The target is a DUF2442 domain-containing protein.

Target sequence: MKQTAVISIKTVTYHEPYFITFRFSDGLVRTVDFGPFLRTAKNPMTKKYLDTKLFKNFAIEHGDIVWNDYELCFPIWDLYEGSI

Starting nanobody, numbered sequentially: QVQLQESGGGLVQAGGSLRLSCTTSGFTSSWKVGSWFRQAPGEEREFVGAIILTIDLTDYADSVEGRFTISRDNAKNTFYLQMNSLKTEDTAVYYCARMKPDGFFIDLERNYDVWGQGTQVTVSS

Backbone model:
């Protein structure tokens, strides 16, 4: 039996205002609402992402979803396991 | 308090179609996602599909993609599950549910706080 493949993000689709759909390399699909996290954040550097123009400008880097050079980020494993 | 009631279940031949309804006591501003789950005997409840009510976006489990469609009618306070090309494996009690306002993952049942009582769907060969 071959080794298990590393899980990675294959596609990411943004939906206004704060929904993002992740499709992983093994076929798992997760749709996530980031709204509650942003609305309850205490840190202004996090809360600024309530502006959807800022929120939609993310990238996938080294298996993470990141904004503005890691100012805001979520590890792929937490998204994959549904452990938030 | 929000209340949900499923209807439209029954017996249908494999390859047939059935439409389930989930009637709510009302769509309030706290509604963001409505979903369908199902549970076969001896199994855990599994995600079937969801509608994001603010943008009418739908999402489905792989096992039903292309066969099931979710829609809504705000005037009737109802969302629907249209099930086509039914298989015996689709036999289950179907539940509709409302996602918690602070829910994070649409496909996880722990993120849902209001559930209907369920309606039985039986698909015969």
């Amino acid at each position: 039996m071959k080794q298990t493949a590393v899980i990675s993000i294959k596609t990411v689709t943004y939906h206004e205002p704060y929904f993002i759909t992740f499709r992983f390399s093994d076929g798992l699909v997760r749709t996530v609402d980031f709204g509650p996290f942003l609305r309850t954040a205490k840190n202004p550097m996090t809360k600024k992402y309530l502006d959807t123009k800022l929120f939609k400008n993310f990238a996938i880097e080294h298996g993470d979803i990141v904004w503005n050079d890691y100012e805001l980020c979520f590890p792929i494993w937490d998204l994959y396991e549904g452990s938030i | 308090q929000v209340q949900l009631q499923e209807s439209g279940g029954g017996l249908v031949q494999a390859g047939g179609s059935l439409r389930l309804s989930c009637t709510t006591s009302g769509f309030t501003s706290s509604w963001k996602v409505g979903s369908w789950f199902r549970q076969a005997p001896g199994e855990e409840r599994e995600f079937v599909g969801a509608i994001i009510l603010t943008i009418d976006l739908t999402d489905y489990a792989d096992s039903v993609e292309g066969r099931f469609t979710i829609s809504r009618d705000n005037a009737k306070n109802t969302f629907y599950l249209q099930m086509n090309s039914l298989k015996t494996e689709d036999t289950a009690v179907y539940y509709c549910a409302r996602m918690k306002p602070d829910g994070f993952f649409i496909d996880l049942e722990r993120n849902y706080d209001v559930w209907g009582q369920g309606t039985q769907v039986t698909v015969s060969s």

All structures and binding effects described here are computed predictions, not measurements.

## Mutant 1: Leu57

What effect does changing the binder's leucine 57 to asparagine have on binding?

Prediction: Unfavourable; binding suffers.

In the starting design, the first parent, this CDR2 leucine rests against the target's His15. Asparagine forms a hydrogen bond to that histidine instead, which apparently does not make up for the lost nonpolar contact. Leucine stays.

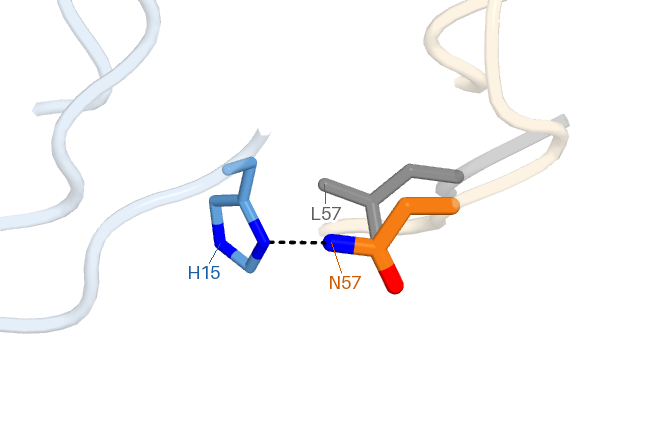
Leucine 57 to asparagine beside target His15, with the old side chain gray, the new one orange and the target blue. In every panel, a dashed line is a polar contact in that particular model; the discussion ignores those that don't recur across predictions.

## Mutant 2: Val33

Is valine 33 to isoleucine a neutral edit for binding?

Prediction: No, it is highly detrimental.

Val33 in CDR1 lies against the target's Phe19. The mutant cannot be placed reliably on the target, so its contacts are unknown, but the extra methyl group may crowd a tight space. The edit is dropped.

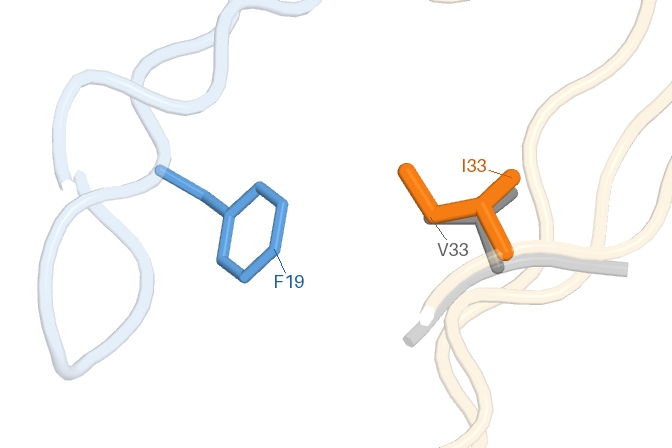
Valine 33 to isoleucine beside target Phe19.

## Mutant 3: Leu108

How does leucine 108 to arginine change affinity for the target?

Prediction: It probably lowers it.

Leu108 in CDR3 meets Gly82 in a target loop. No dependable binding geometry emerges with arginine, though a long, positive side chain might sit poorly near the target's Arg30. The parent is unchanged.

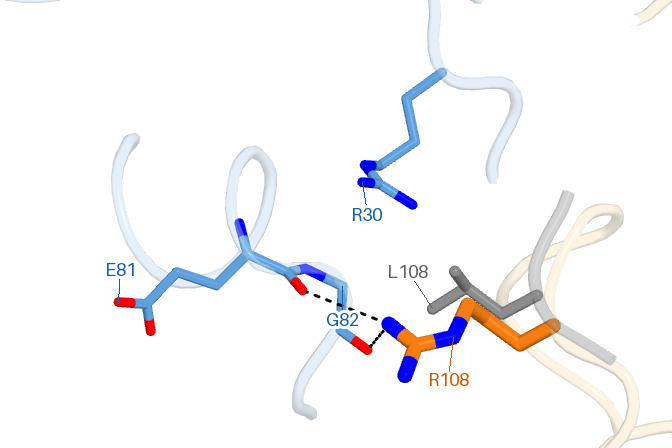
Leucine 108 to arginine with target Arg30, Glu81 and Gly82.

## Mutant 4: Ile55

Does isoleucine 55 to tryptophan sacrifice binding strength?

Prediction: Yes, strength is lost.

Ile55 in CDR2 only grazes the target's His15 and Glu16. Light contact need not mean spare room, and tryptophan may be too bulky here, although the modelled complex is too uncertain to show this. Isoleucine remains.

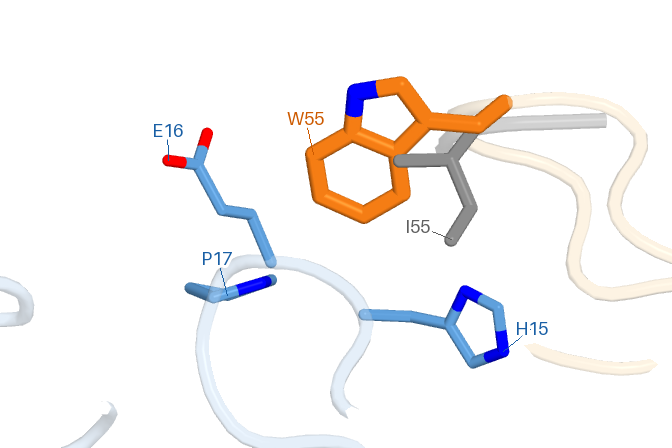
Isoleucine 55 to tryptophan with target His15, Glu16 and Pro17.

## Mutant 5: Gly103

How would you characterise the effect of glycine 103 to proline on binding?

Prediction: Very unfavourable; binding suffers greatly.

Gly103 in CDR3 brushes the target's Asp33 and Pro36, and the mutant has no trustworthy placement. Proline restricts the backbone, so it may distort the loop just where the binder's Phe104 makes a backbone hydrogen bond with target Asp33. Glycine is kept.

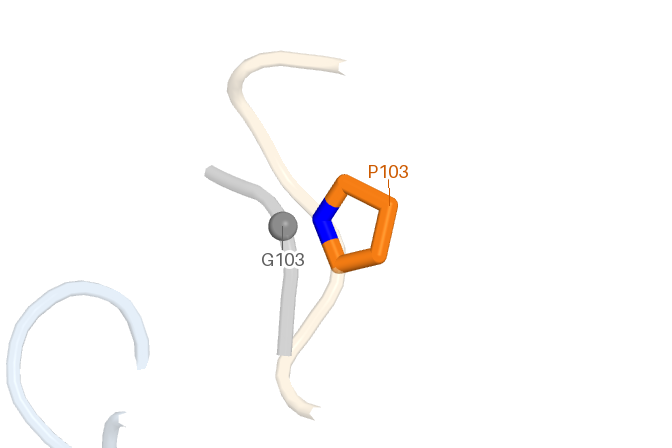
Glycine 103 to proline, with no target residue near enough to draw.

## Mutant 6: Ile106

Is isoleucine 106 to asparagine neutral as far as binding goes?

Prediction: No, it is severely detrimental.

The binder's Ile106 sits against the target's Phe19 and Thr31 and pairs with Thr31 through a backbone hydrogen bond. How the mutant would dock is unclear. A polar amide plausibly fits this surface badly and unsettles the pairing. The parent stands.

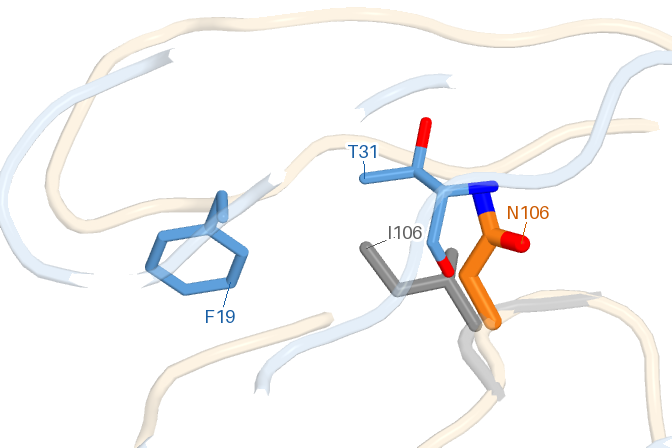
Isoleucine 106 to asparagine with target Phe19 and Thr31.

## Mutant 7: Phe105

What does phenylalanine 105 to leucine do to affinity?

Prediction: It probably reduces it.

This CDR3 ring spans the target's Arg30, Val32, Leu79, Gly82 and Ile84. Leucine reaches only Arg30 and Val32, suggesting that it underfills the site. A salt bridge appears between binder Asp59 and target Arg23 but does not seem to compensate. Phenylalanine stays.

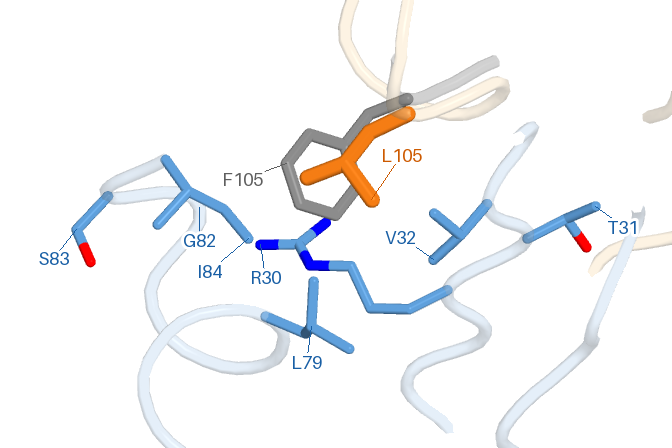
Phenylalanine 105 to leucine among target residues including Arg30, Val32, Leu79, Gly82 and Ile84.

## Mutant 8: Asp107

Does aspartate 107 to glutamine cost binding strength?

Prediction: No, strength improves.

Asp107 in CDR3 forms a salt bridge with the target's Arg30. Glutamine gives that up, but lies along Arg30 and Thr31 and hydrogen-bonds to the backbone and side chain of Thr31. Binder Lys32 also gains packing against target Asp33. Reach and an amide that can donate hydrogen bonds seem to matter more here than charge. This mutant becomes the parent.

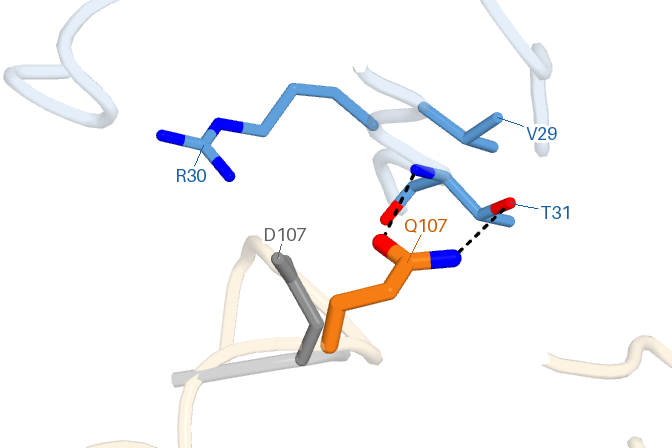
Aspartate 107 to glutamine with target Val29, Arg30 and Thr31.

## Mutant 9: Leu57

What is the effect of leucine 57 to serine on binding?

Prediction: Strongly unfavourable; binding falls sharply.

The binder's leucine leans on target His15, which serine hardly reaches. Together with the asparagine result, this suggests that the histidine ring is best met by a sizeable nonpolar side chain. The edit is discarded.

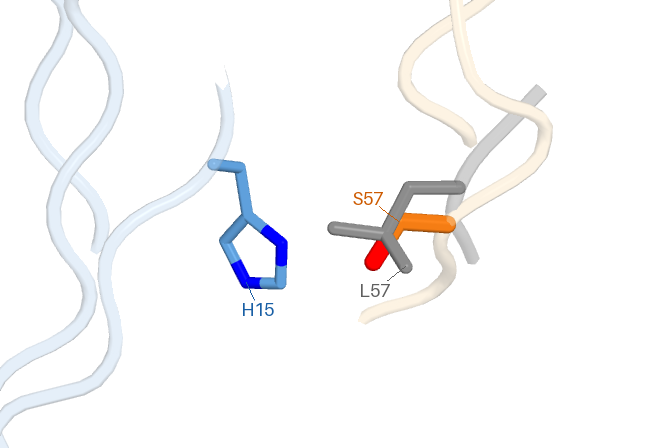
Leucine 57 to serine beside target His15.

## Mutant 10: Ile55

Is isoleucine 55 to proline a neutral change for binding?

Prediction: No, it is detrimental.

In the current parent, Ile55 presses against the target's His15. Proline shifts the contact to target Glu16 and Phe19. Losing the histidine contact or constraining the CDR2 backbone could explain the cost. Isoleucine is retained.

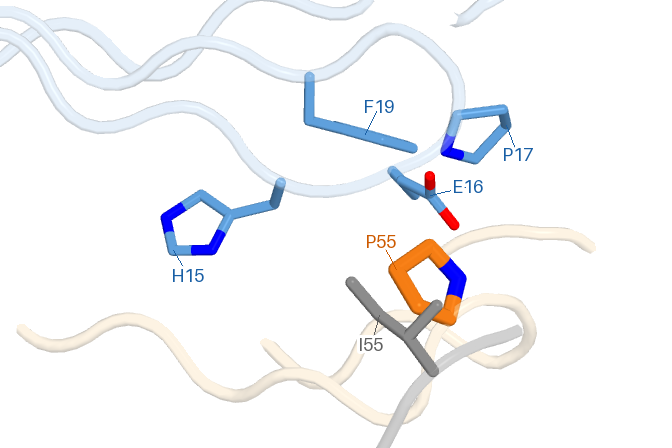
Isoleucine 55 to proline with target His15, Glu16, Pro17 and Phe19.

## Mutant 11: Phe105

How does phenylalanine 105 to histidine alter affinity?

Prediction: It probably lowers it a great deal.

Histidine keeps contact with the target's Arg30, Val32 and Gly82 and hydrogen-bonds to the Leu79 backbone, but loses the packing against Leu79 and Ile84. Leucine lost that packing too, so the site appears to favour a large nonpolar ring. The parent keeps phenylalanine.

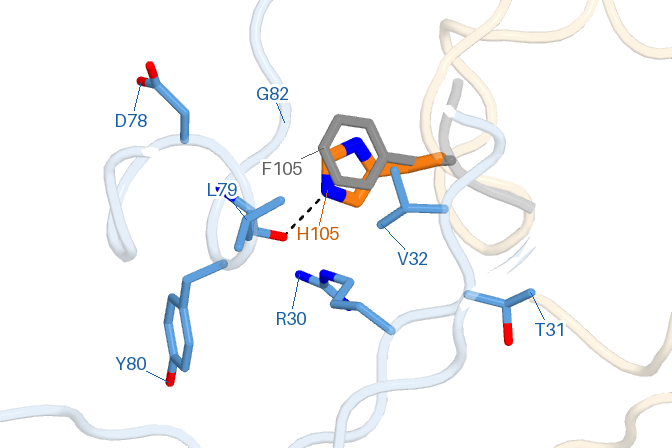
Phenylalanine 105 to histidine among target residues including Arg30, Val32, Leu79 and Gly82.

## Mutant 12: Val33

Does valine 33 to alanine sacrifice binding strength?

Prediction: No, binding strengthens.

Valine touches the target's Phe19, whereas alanine makes no lasting target contact. Meanwhile, binder Ile55 gains contact with Phe19 and binder Ile106 loses it. These exchanges alone do not explain the gain, but given the isoleucine result, a smaller residue may let the loops settle more comfortably around the ring. Ala33 joins Gln107 in the parent.

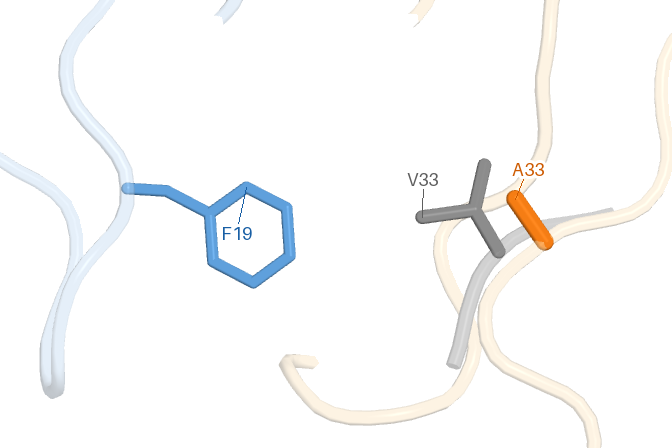
Valine 33 to alanine beside target Phe19.

## Mutant 13: Thr54

What effect does threonine 54 to glutamine have on binding?

Prediction: Neutral; binding is essentially unaltered.

Thr54 in CDR2 skims the target's Phe19. Glutamine also reaches target Asp33, but touches both only faintly, presumably too little to matter. The edit is not carried forward.

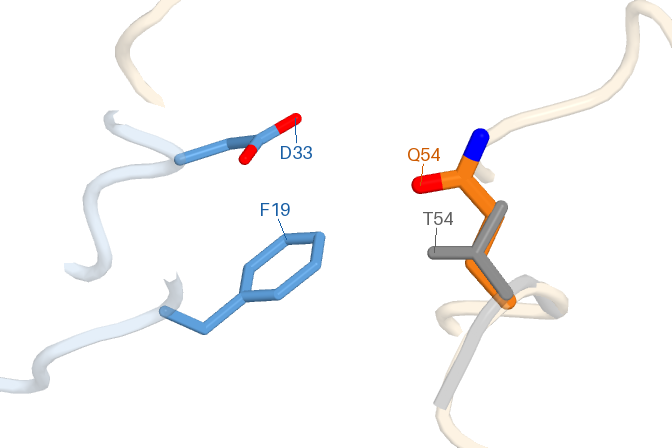
Threonine 54 to glutamine with target Phe19 and Asp33.

## Mutant 14: Phe104

Is phenylalanine 104 to methionine neutral for binding?

Prediction: No, it is highly beneficial.

In this parent, Phe104 contacts the target's Phe37 and Ile84 and shares a backbone hydrogen bond with Asp33. Methionine preserves all of this and adds packing against target Val32, Phe34 and Pro36. Its flexible nonpolar chain probably follows the surface between strand and helix better than a rigid ring does.

Nearby, binder Leu108 comes to rest on target Arg30, and binder Arg110 gains a hydrogen bond to the backbone of target Glu81. This mutant is the new parent.

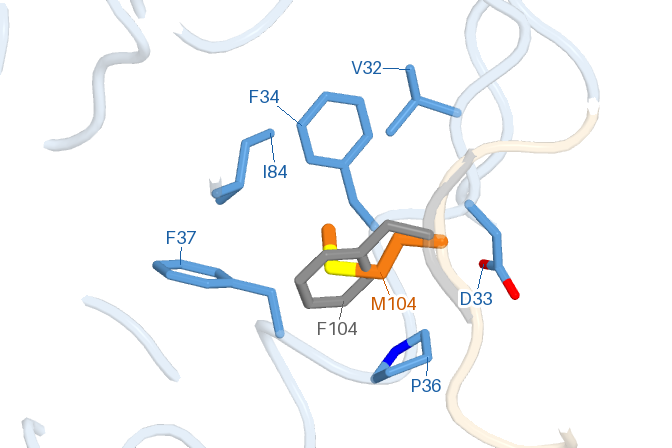
Phenylalanine 104 to methionine with target Val32, Asp33, Phe34, Pro36, Phe37 and Ile84.

## Mutant 15: Gln107

How does glutamine 107 to asparagine change affinity?

Prediction: It probably lowers it.

Asparagine keeps the hydrogen bond to the backbone of target Thr31, but loses the bond to its side chain and the packing along Arg30 and Thr31. Since the amide is the same, glutamine's extra length is the likely difference. Glutamine stays.

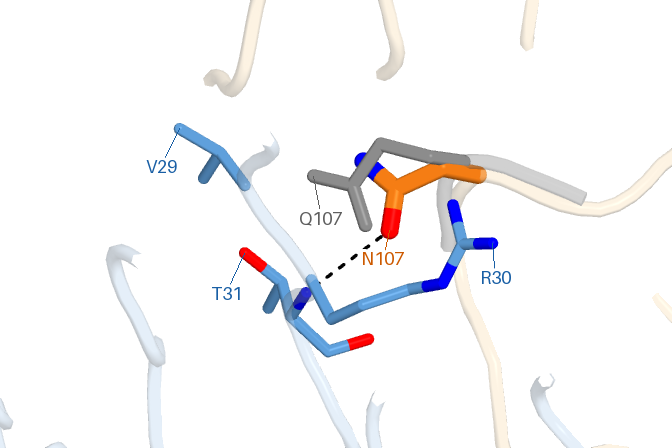
Glutamine 107 to asparagine with target Val29, Arg30 and Thr31.

## Mutant 16: Arg110

Does arginine 110 to asparagine give up binding strength?

Prediction: No, strength is roughly preserved.

Arg110 in CDR3 hydrogen-bonds to the backbone of target Glu81 and Gly82, while asparagine has no persistent target contact. Those bonds seem to add little, perhaps because water can replace them. With nothing gained, the parent keeps arginine.

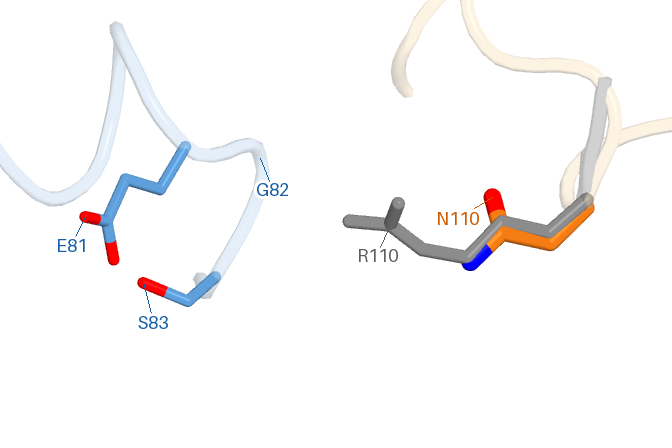
Arginine 110 to asparagine with target Glu81, Gly82 and Ser83.

## Mutant 17: Asp102

How would you characterise the effect of aspartate 102 to threonine?

Prediction: Neutral; binding stays about the same.

Either residue at this CDR3 position makes only glancing contact with the target's Pro36, so the charge appears unimportant. The parent is unchanged.

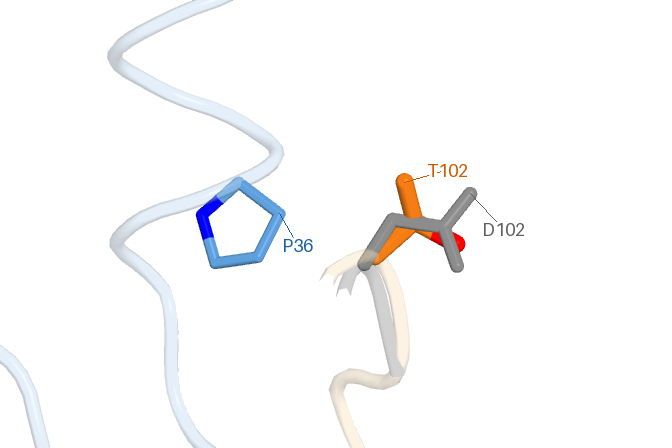
Aspartate 102 to threonine beside target Pro36.

## Mutant 18: Gln107

Is glutamine 107 to histidine a neutral edit for binding?

Prediction: No, it is strongly detrimental.

Histidine rests on the target's Arg30 and hydrogen-bonds to it, but loses glutamine's contacts with target Thr31. Although binder Ile52 picks up contact with Thr31, binder Phe105 and Leu108 lose theirs with Arg30, and the salt bridge from binder Asp62 to target Arg23 disappears. The ring may displace Arg30 and disturb the wider fit. Glutamine is kept.

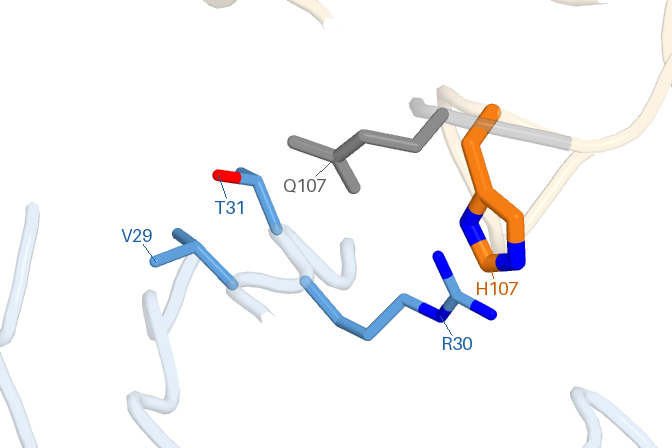
Glutamine 107 to histidine with target Val29, Arg30 and Thr31.

## The resulting design

The best design is mutant 14, which combines valine 33 to alanine, phenylalanine 104 to methionine and aspartate 107 to glutamine. It is predicted to bind far better than the start, with a confidently modelled interface.

Final sequence: QVQLQESGGGLVQAGGSLRLSCTTSGFTSSWKAGSWFRQAPGEEREFVGAIILTIDLTDYADSVEGRFTISRDNAKNTFYLQMNSLKTEDTAVYYCARMKPDGMFIQLERNYDVWGQGTQVTVSS

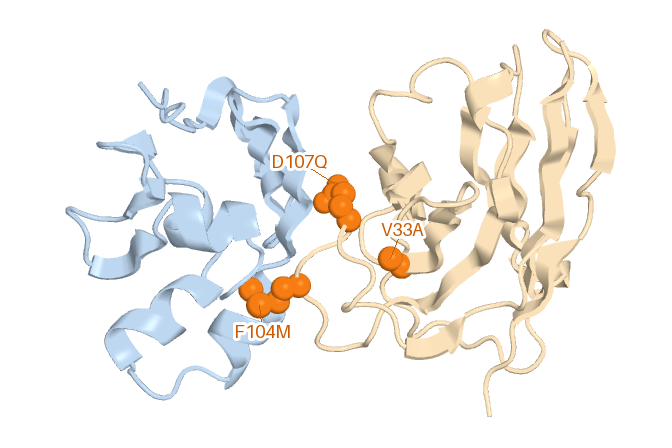
The final complex, with the target pale blue, the binder pale orange and side chains that differ from the start as orange spheres.

## What this target wants

The predictions favour a CDR3 that pairs with the target's strand, with backbone hydrogen bonds from binder positions 104 and 106 to target Asp33 and Thr31 respectively. Along this stretch of the binder they prefer flexible, nonpolar methionine at 104, a large nonpolar ring at 105, hydrophobic isoleucine at 106, and glutamine at 107, long enough to engage target Arg30 and Thr31 together.

Around the target's His15 and Phe19, they favour the binder's aliphatic Ile55 and Leu57 and a small residue at 33. Binder positions 54, 102 and 110 tolerate the replacements tried.

They argue against added bulk at binder position 33, tryptophan or proline at 55, proline at 103, arginine at 108, and a shorter side chain or histidine at 107. They also disfavour the polar replacements tried at 57, 105 and 106, even where a new hydrogen bond takes the place of lost packing.